Designing a nanobody against a DUF4174 protein

The target is a DUF4174 domain-containing protein from Terriglobus roseus: MKTSATALLVTASAVATGAQQAPQDLLADLHHLARPVLIFGSAGDARVNEQYSALKDHAAESNDRQMHVILLCDTPLPQFQDGGAKPEMSVATLAEQQALRKRFHVAPEAFAVILVGKDGGEKLRSDRPVTWERLQSTIDAMPMRQQEMRSKPQ

The starting nanobody, numbered sequentially along its chain: QVQLVETGGGSVQAGDSLTLSCAASERISSLISMGWYRQVPGKEREPVAALSFDRDSTNYADSVEGRFTISRDNAKNTMYLRMSSLKPEDTAVYYCAAVARRLGHLSSYYWGQGTQVTVSS

Modelled complex:
């Protein structure tokens, strides 16, 4: 992989507009609203596509659990087919990725998947892709998810 | 809605060069990233090259590194893939892709319809 710093070295996040921008806090915007699934890696990392595909294959179930995928990779063009349901997701900017790698202690270029609860707490972490079933069972054991399930029609 | 239109595909001989273009309906400098994928019948699309706008960086698949160059012209809202030293193994439909952040933190993925590249030995 080749990473280039610009000759300007002003900011990587400000190149297009020439203005410095405050980092966006994606997790603050999702607090109490969604369960972020943070997927860290590089664009060529097959594990990023593997993890995304596990959620895409269960997109309706993921959306029912208010899961929100955050792609934290260098060039995030994930593998997917045309059409079909897609999980709720965001693609992080460089500044957002750097902030989240620091916050969650994920080394540069490392792969990781981290499930964050609606309360903002880390609920699951792995250095390898996790199955849909493991994500599902982790979420379905949470008290807030159990309350949500009790209020839904059967 | 970002519309993407690929042009520049065609049939060439091994060793030739070809440049693909991807014209976008919105300013590409406001996107998170753009890139090229390719697909051989019976296989899934695979990444070829990508450009991250806020990192000002590029990334290439191992099979094309050193032969292909991704670039952009912000004034024309166009991304390019210059392909040199083409091999029969580069035969595929090439798709342009883009990722944009929309309101409410959601990201949207946009694809072109593809352009055929055929490399004869």

All structures and binding effects here are computed predictions, not laboratory measurements.

Trial 1. Q: Should I prioritize aspartate 56 to asparagine when choosing binders to make? A: No particular reason; predicted binding is about unchanged. Neither side chain at this CDR2 position makes steady contact with the target, which probably explains why the charge matters little. The binder's Asp54 stops packing against target Leu94, at no evident cost. The starting design remains the incumbent.

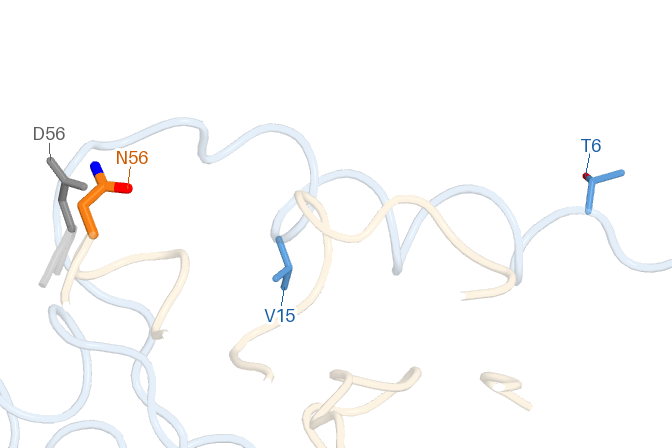
Aspartate 56 to asparagine, with the old side chain gray, the new one orange, and target Thr6 and Val15 blue. Throughout, dashed lines are the polar contacts of just the one model drawn; some don't hold up in repeat predictions, and the text doesn't count them.

Trial 2. Q: Does combining aspartate 54 to serine with leucine 106 to tyrosine retain, exceed or fall short of the incumbent's predicted binding? A: It falls short. In CDR2, Asp54 packs against target Thr93 and Leu94 and hydrogen-bonds to the latter's backbone, while Leu106 in CDR3 only grazes target His68 and Ser90. The variant has no reliable pose, and neither substitution can be singled out. Both are dropped.

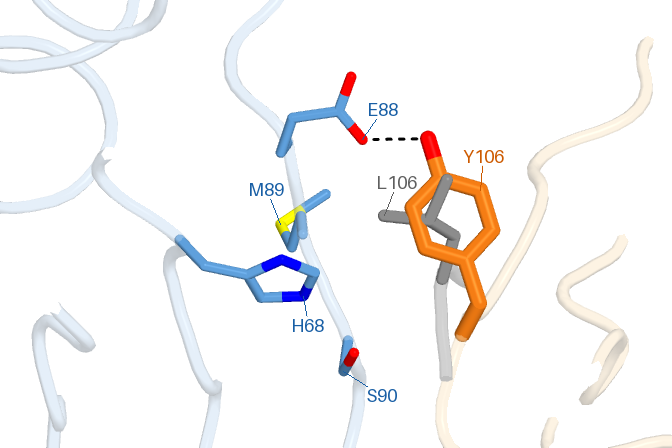
Leucine 106 to tyrosine, with target His68, Glu88, Met89 and Ser90.

Trial 3. Q: How would isoleucine 32 to leucine, together with glycine 104 to arginine, change engagement with the target? A: The pair strengthens predicted engagement. In CDR1, Leu32 packs against target Val91, which isoleucine only brushes. In CDR3, Arg104 forms a salt bridge with target Asp29, where glycine has no steady contact. Framework Glu44 also gains contact with target Gln81. Either substitution could be responsible, and both enter the incumbent.

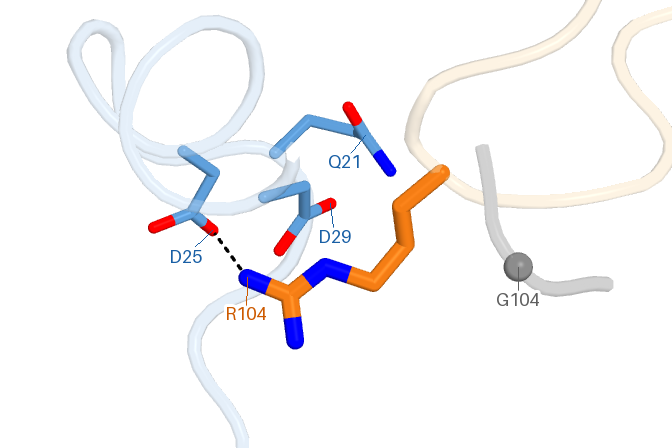
Glycine 104 to arginine, with the old binder laid onto the new pose, and target Gln21, Asp25 and Asp29.

Trial 4. Q: Does the serine 33 to isoleucine variant bind less well than the incumbent? A: No, it is predicted to bind about as well. Both side chains at this CDR1 position rest against target Pro76, so extra hydrophobic bulk seems to add little, even though the binder's Ala50 gains contact with target Leu77. Serine stays.

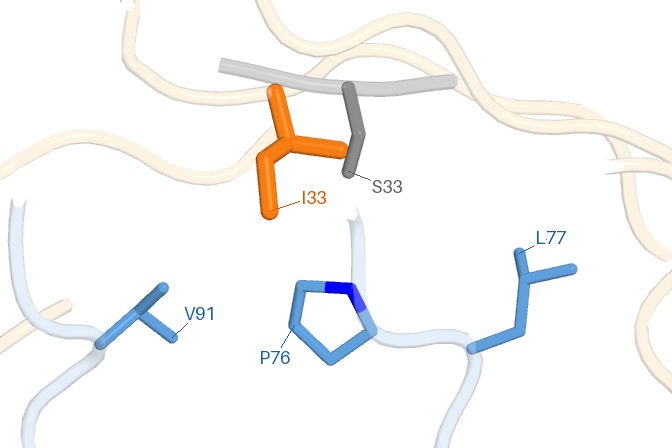
Serine 33 to isoleucine, with target Pro76, Leu77 and Val91.

Trial 5. Q: What is the verdict on arginine 55 to leucine plus tyrosine 109 to valine: tighter, looser or the same? A: Much looser, by prediction. Arg55 in CDR2 forms a salt bridge with target Asp74 and packs against target Leu94, while Tyr109 in CDR3 lies against target Leu77 and Met89. The pair removes both a charge and an aromatic ring, either of which could matter, and no dependable pose emerges. The incumbent stands.

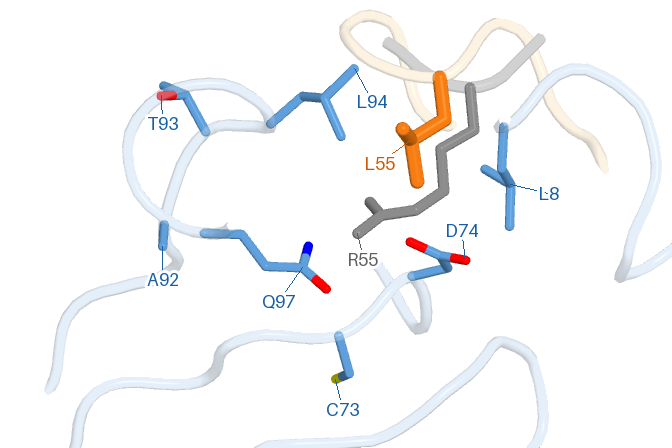
Arginine 55 to leucine, with target residues including Asp74, Thr93 and Leu94.

Trial 6. Q: After aspartate 54 to glutamate, does predicted binding go down? A: Yes, it goes down. Glutamate keeps the charge, the contact with target Thr93 and the hydrogen bond to target Leu94's backbone, and adds packing against Leu94. Framework Pro47, however, loses contact with target Gln79. The longer side chain may subtly alter how the binder sits, but the local contacts do not explain the decline. Aspartate stays.

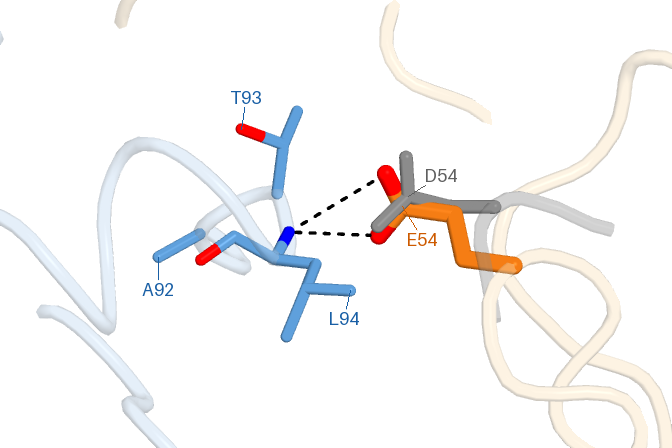
Aspartate 54 to glutamate, with target Ala92, Thr93 and Leu94.

Trial 7. Q: Should I prioritize leucine 106 to aspartate? A: No, deprioritize it; predicted binding falls. The incumbent's leucine packs against target His68, whereas aspartate only skims target Met89 and Ser90. The pose shifts, breaking framework Arg45's salt bridge with target Asp82 and framework Pro47's contact with target Gln79. A short, charged group is probably a poor replacement for hydrophobic packing here, and leucine is kept.

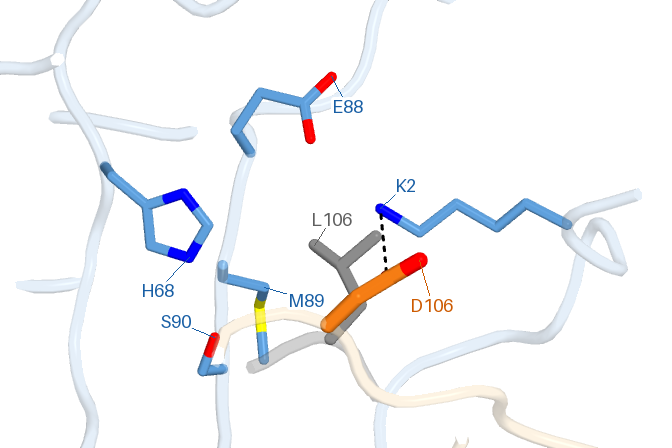
Leucine 106 to aspartate, with target residues including His68, Met89 and Ser90.

Trial 8. Q: Does glycine 35 to asparagine retain, exceed or fall short of the incumbent's predicted binding? A: It exceeds it. Glycine at this CDR1 position hardly reaches target Leu77, while asparagine packs against it. The binder's Ala50 also meets that leucine, and framework Arg45 gains a backbone hydrogen bond to target Gln79. A modest side chain plausibly fills a gap and settles the binder against this target loop. Asn35 joins the incumbent.

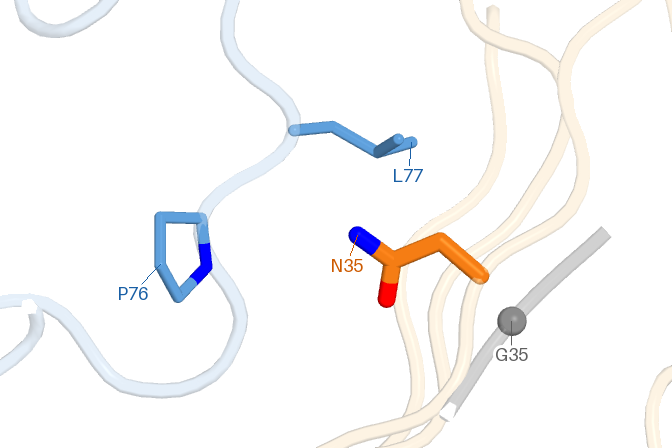
Glycine 35 to asparagine, with target Pro76 and Leu77.

Trial 9. Q: How would arginine 55 to lysine change engagement? A: It greatly weakens predicted engagement. Lysine still touches target Asp74 and Leu94, but the salt bridge to Asp74 disappears. The pose shifts, costing the binder hydrogen bonds from Arg45 to target Gln79 and from Asn59 to target Thr75, along with Arg104's packing on target Asp29. Positive charge alone seems insufficient; arginine's reach and broad guanidinium group probably matter. Arginine stays.

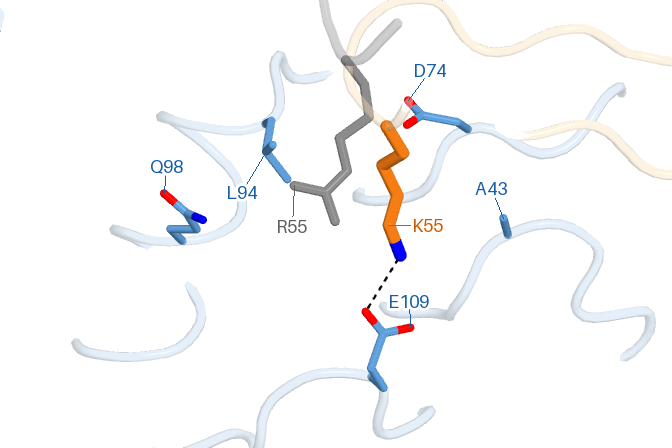
Arginine 55 to lysine, with target residues including Asp74, Leu94 and Gln98.

Trial 10. Q: Does the asparagine 59 to leucine variant bind less well than the incumbent? A: Yes, it is predicted to bind less well. Asn59 in CDR2 hydrogen-bonds to the backbone of target Thr75 and packs against target Thr75 and Leu77. Leucine is similar in size but has no polar group, and keeps only the Thr75 packing. Framework Tyr37 also loses contact with target Phe80. The missing hydrogen bond is a likely cause, and asparagine remains.

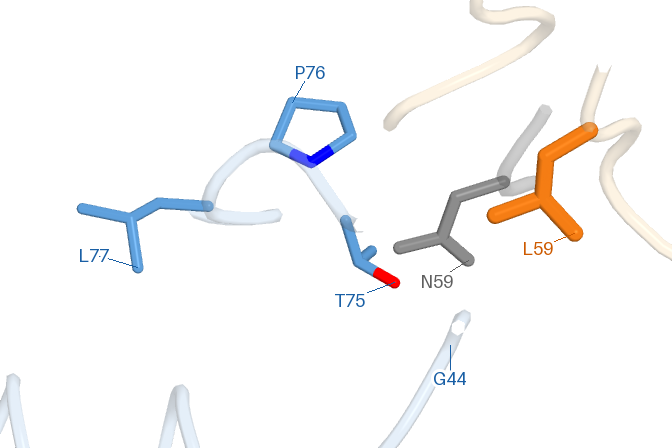
Asparagine 59 to leucine, with target Gly44, Thr75, Pro76 and Leu77.

Trial 11. Q: Is binding tighter, looser or the same with asparagine 35 to arginine plus aspartate 54 to asparagine? A: Far looser, in the prediction. The binder's Asn35 sits against target Leu77, and its Asp54 against target Thr93 and the backbone of Leu94. Arginine might crowd the first site, or losing the negative charge might upset the second, but the variant has no trustworthy pose to show which. Neither substitution is kept.

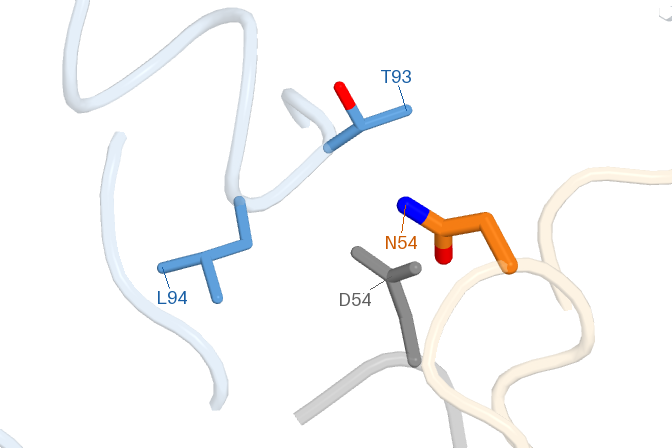
Aspartate 54 to asparagine, with target Thr93 and Leu94.

Trial 12. Q: After asparagine 35 to glycine and tyrosine 109 to phenylalanine, does predicted binding go down? A: Yes, sharply. Glycine gives up the contact with target Leu77, while phenylalanine preserves tyrosine's packing against target Pro78, Phe80, Met89 and Val91. The pose shifts: the binder's Ser107 gains a backbone hydrogen bond with target Met89, but its Tyr37 loses target Phe80 and its Asn59 loses the bond to target Thr75. Undoing trial 8 probably explains part of the drop, and losing the hydroxyl may add to it. The incumbent holds.

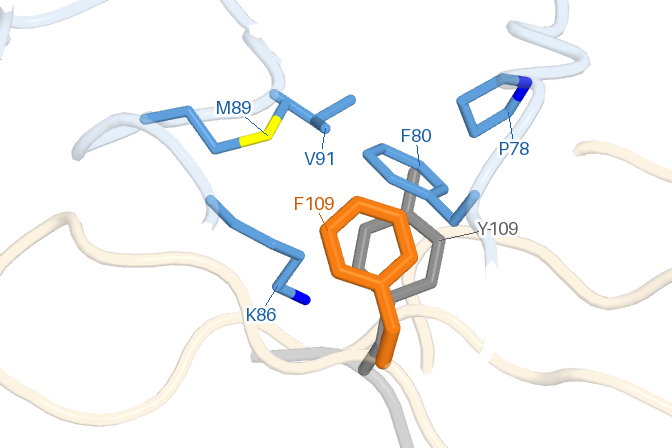
Tyrosine 109 to phenylalanine, with target Pro78, Phe80, Lys86, Met89 and Val91.

Trial 13. Q: Should I prioritize tyrosine 109 to histidine? A: No, deprioritize it; predicted binding falls steeply. Tyrosine covers a hydrophobic patch formed by target Pro78, Phe80, Met89 and Val91. Histidine's smaller, more polar ring presumably suits that patch poorly, although the variant yields no reliable pose to inspect. Tyrosine stays.

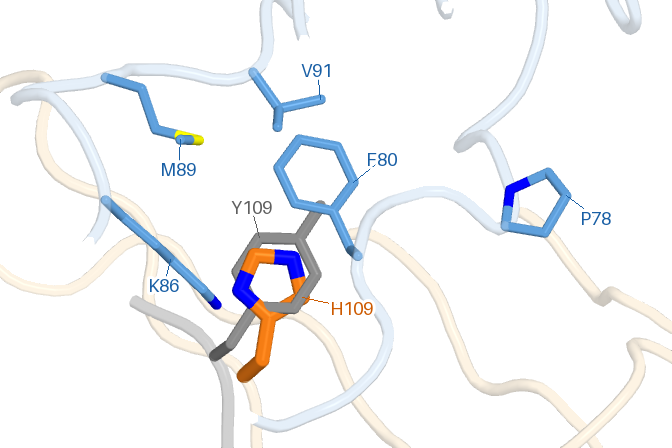
Tyrosine 109 to histidine, with target Pro78, Phe80, Lys86, Met89 and Val91.

Trial 14. Q: Does leucine 32 to isoleucine retain, exceed or fall short of the incumbent's predicted binding? A: It exceeds it. The restored isoleucine packs against target Thr93, where leucine meets target Val91. The binder's Asp54 and Arg104 lose their packing on target Thr93 and Asp29 respectively, so the contacts do not readily explain the gain. The result does suggest that trial 3 owed its improvement to Arg104. Ile32 returns to the incumbent.

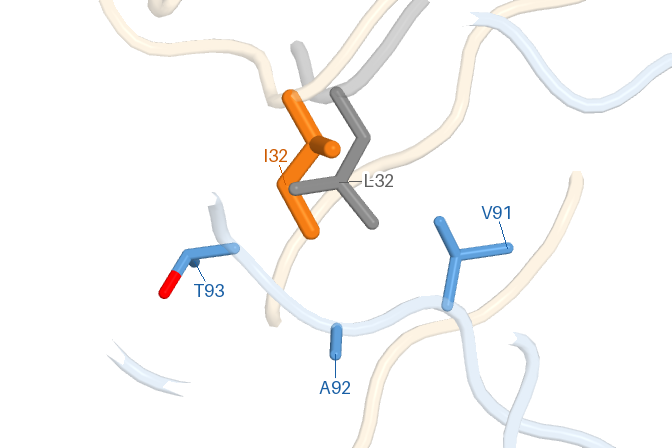
Leucine 32 to isoleucine, with target Val91, Ala92 and Thr93.

Trial 15. Q: How would aspartate 54 to glutamate, together with asparagine 59 to serine, change engagement? A: The pair greatly weakens predicted engagement. Glu54 keeps aspartate's contacts with target Leu94 and adds target Thr93. Ser59 hydrogen-bonds to target Thr75, but lacks asparagine's bond to that residue's backbone and its packing on target Thr75 and Leu77. Glutamate alone was unfavorable in trial 6, and the shorter serine may compound the loss. Both are dropped.

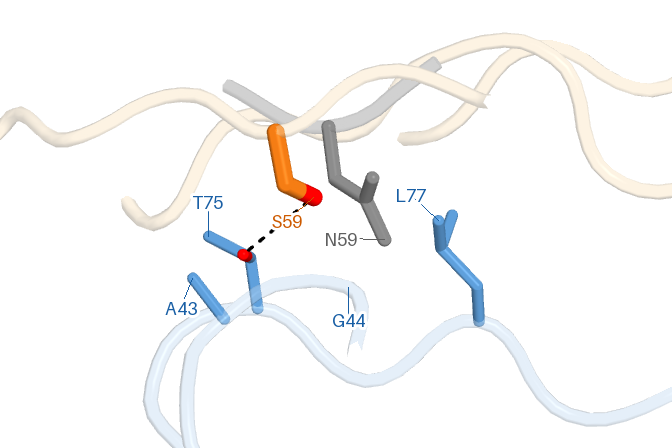
Asparagine 59 to serine, with target Ala43, Gly44, Thr75 and Leu77.

The best design comes from trial 14. It differs from the start only by glycine 35 to asparagine and glycine 104 to arginine, and is predicted to bind far better, with a confidently modelled interface: QVQLVETGGGSVQAGDSLTLSCAASERISSLISMNWYRQVPGKEREPVAALSFDRDSTNYADSVEGRFTISRDNAKNTMYLRMSSLKPEDTAVYYCAAVARRLRHLSSYYWGQGTQVTVSS

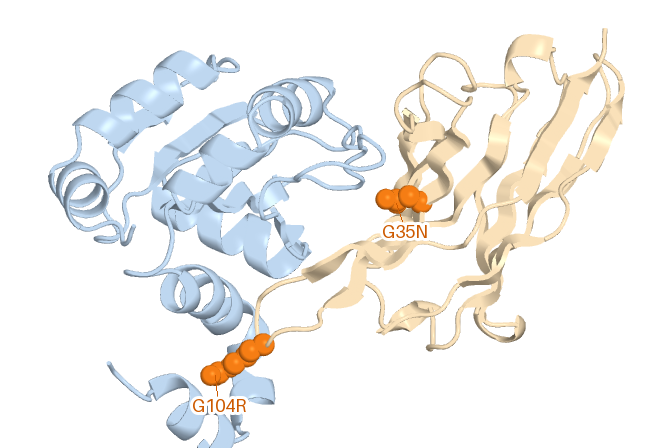
The final complex, with the target pale blue, the binder pale orange, and side chains that differ from the start as orange spheres.

What does this target want? The predictions favor a binder that covers its hydrophobic surface from Leu77 through Phe80, and across to Met89 and Val91. The binder's Tyr109 supplies a large aromatic ring there, supported by its Val99 and framework Tyr37 and Trp111. A modest side chain at binder position 35, here asparagine, is preferred to glycine near target Leu77, and hydrophobic Leu106 suits target His68.

Around that core, the predictions favor specific polar partners: binder Asp54 for the backbone of target Leu94, Asn59 for the backbone of target Thr75, and Arg45 and Arg101 for salt bridges with target Asp82 and Glu96. Arginine is also favored at binder positions 55 and 104, although their earlier salt bridges with target Asp74 and Asp29 are absent from the final model. Isoleucine is preferred at binder position 32, while positions 33 and 56 tolerate the changes tried.

The substitutions to avoid in the binder, as predicted, are lysine at 55, histidine at 109, glutamate at 54, leucine at 59 and aspartate at 106. At this interface, preserving a side chain's charge, ring or size alone is often not enough.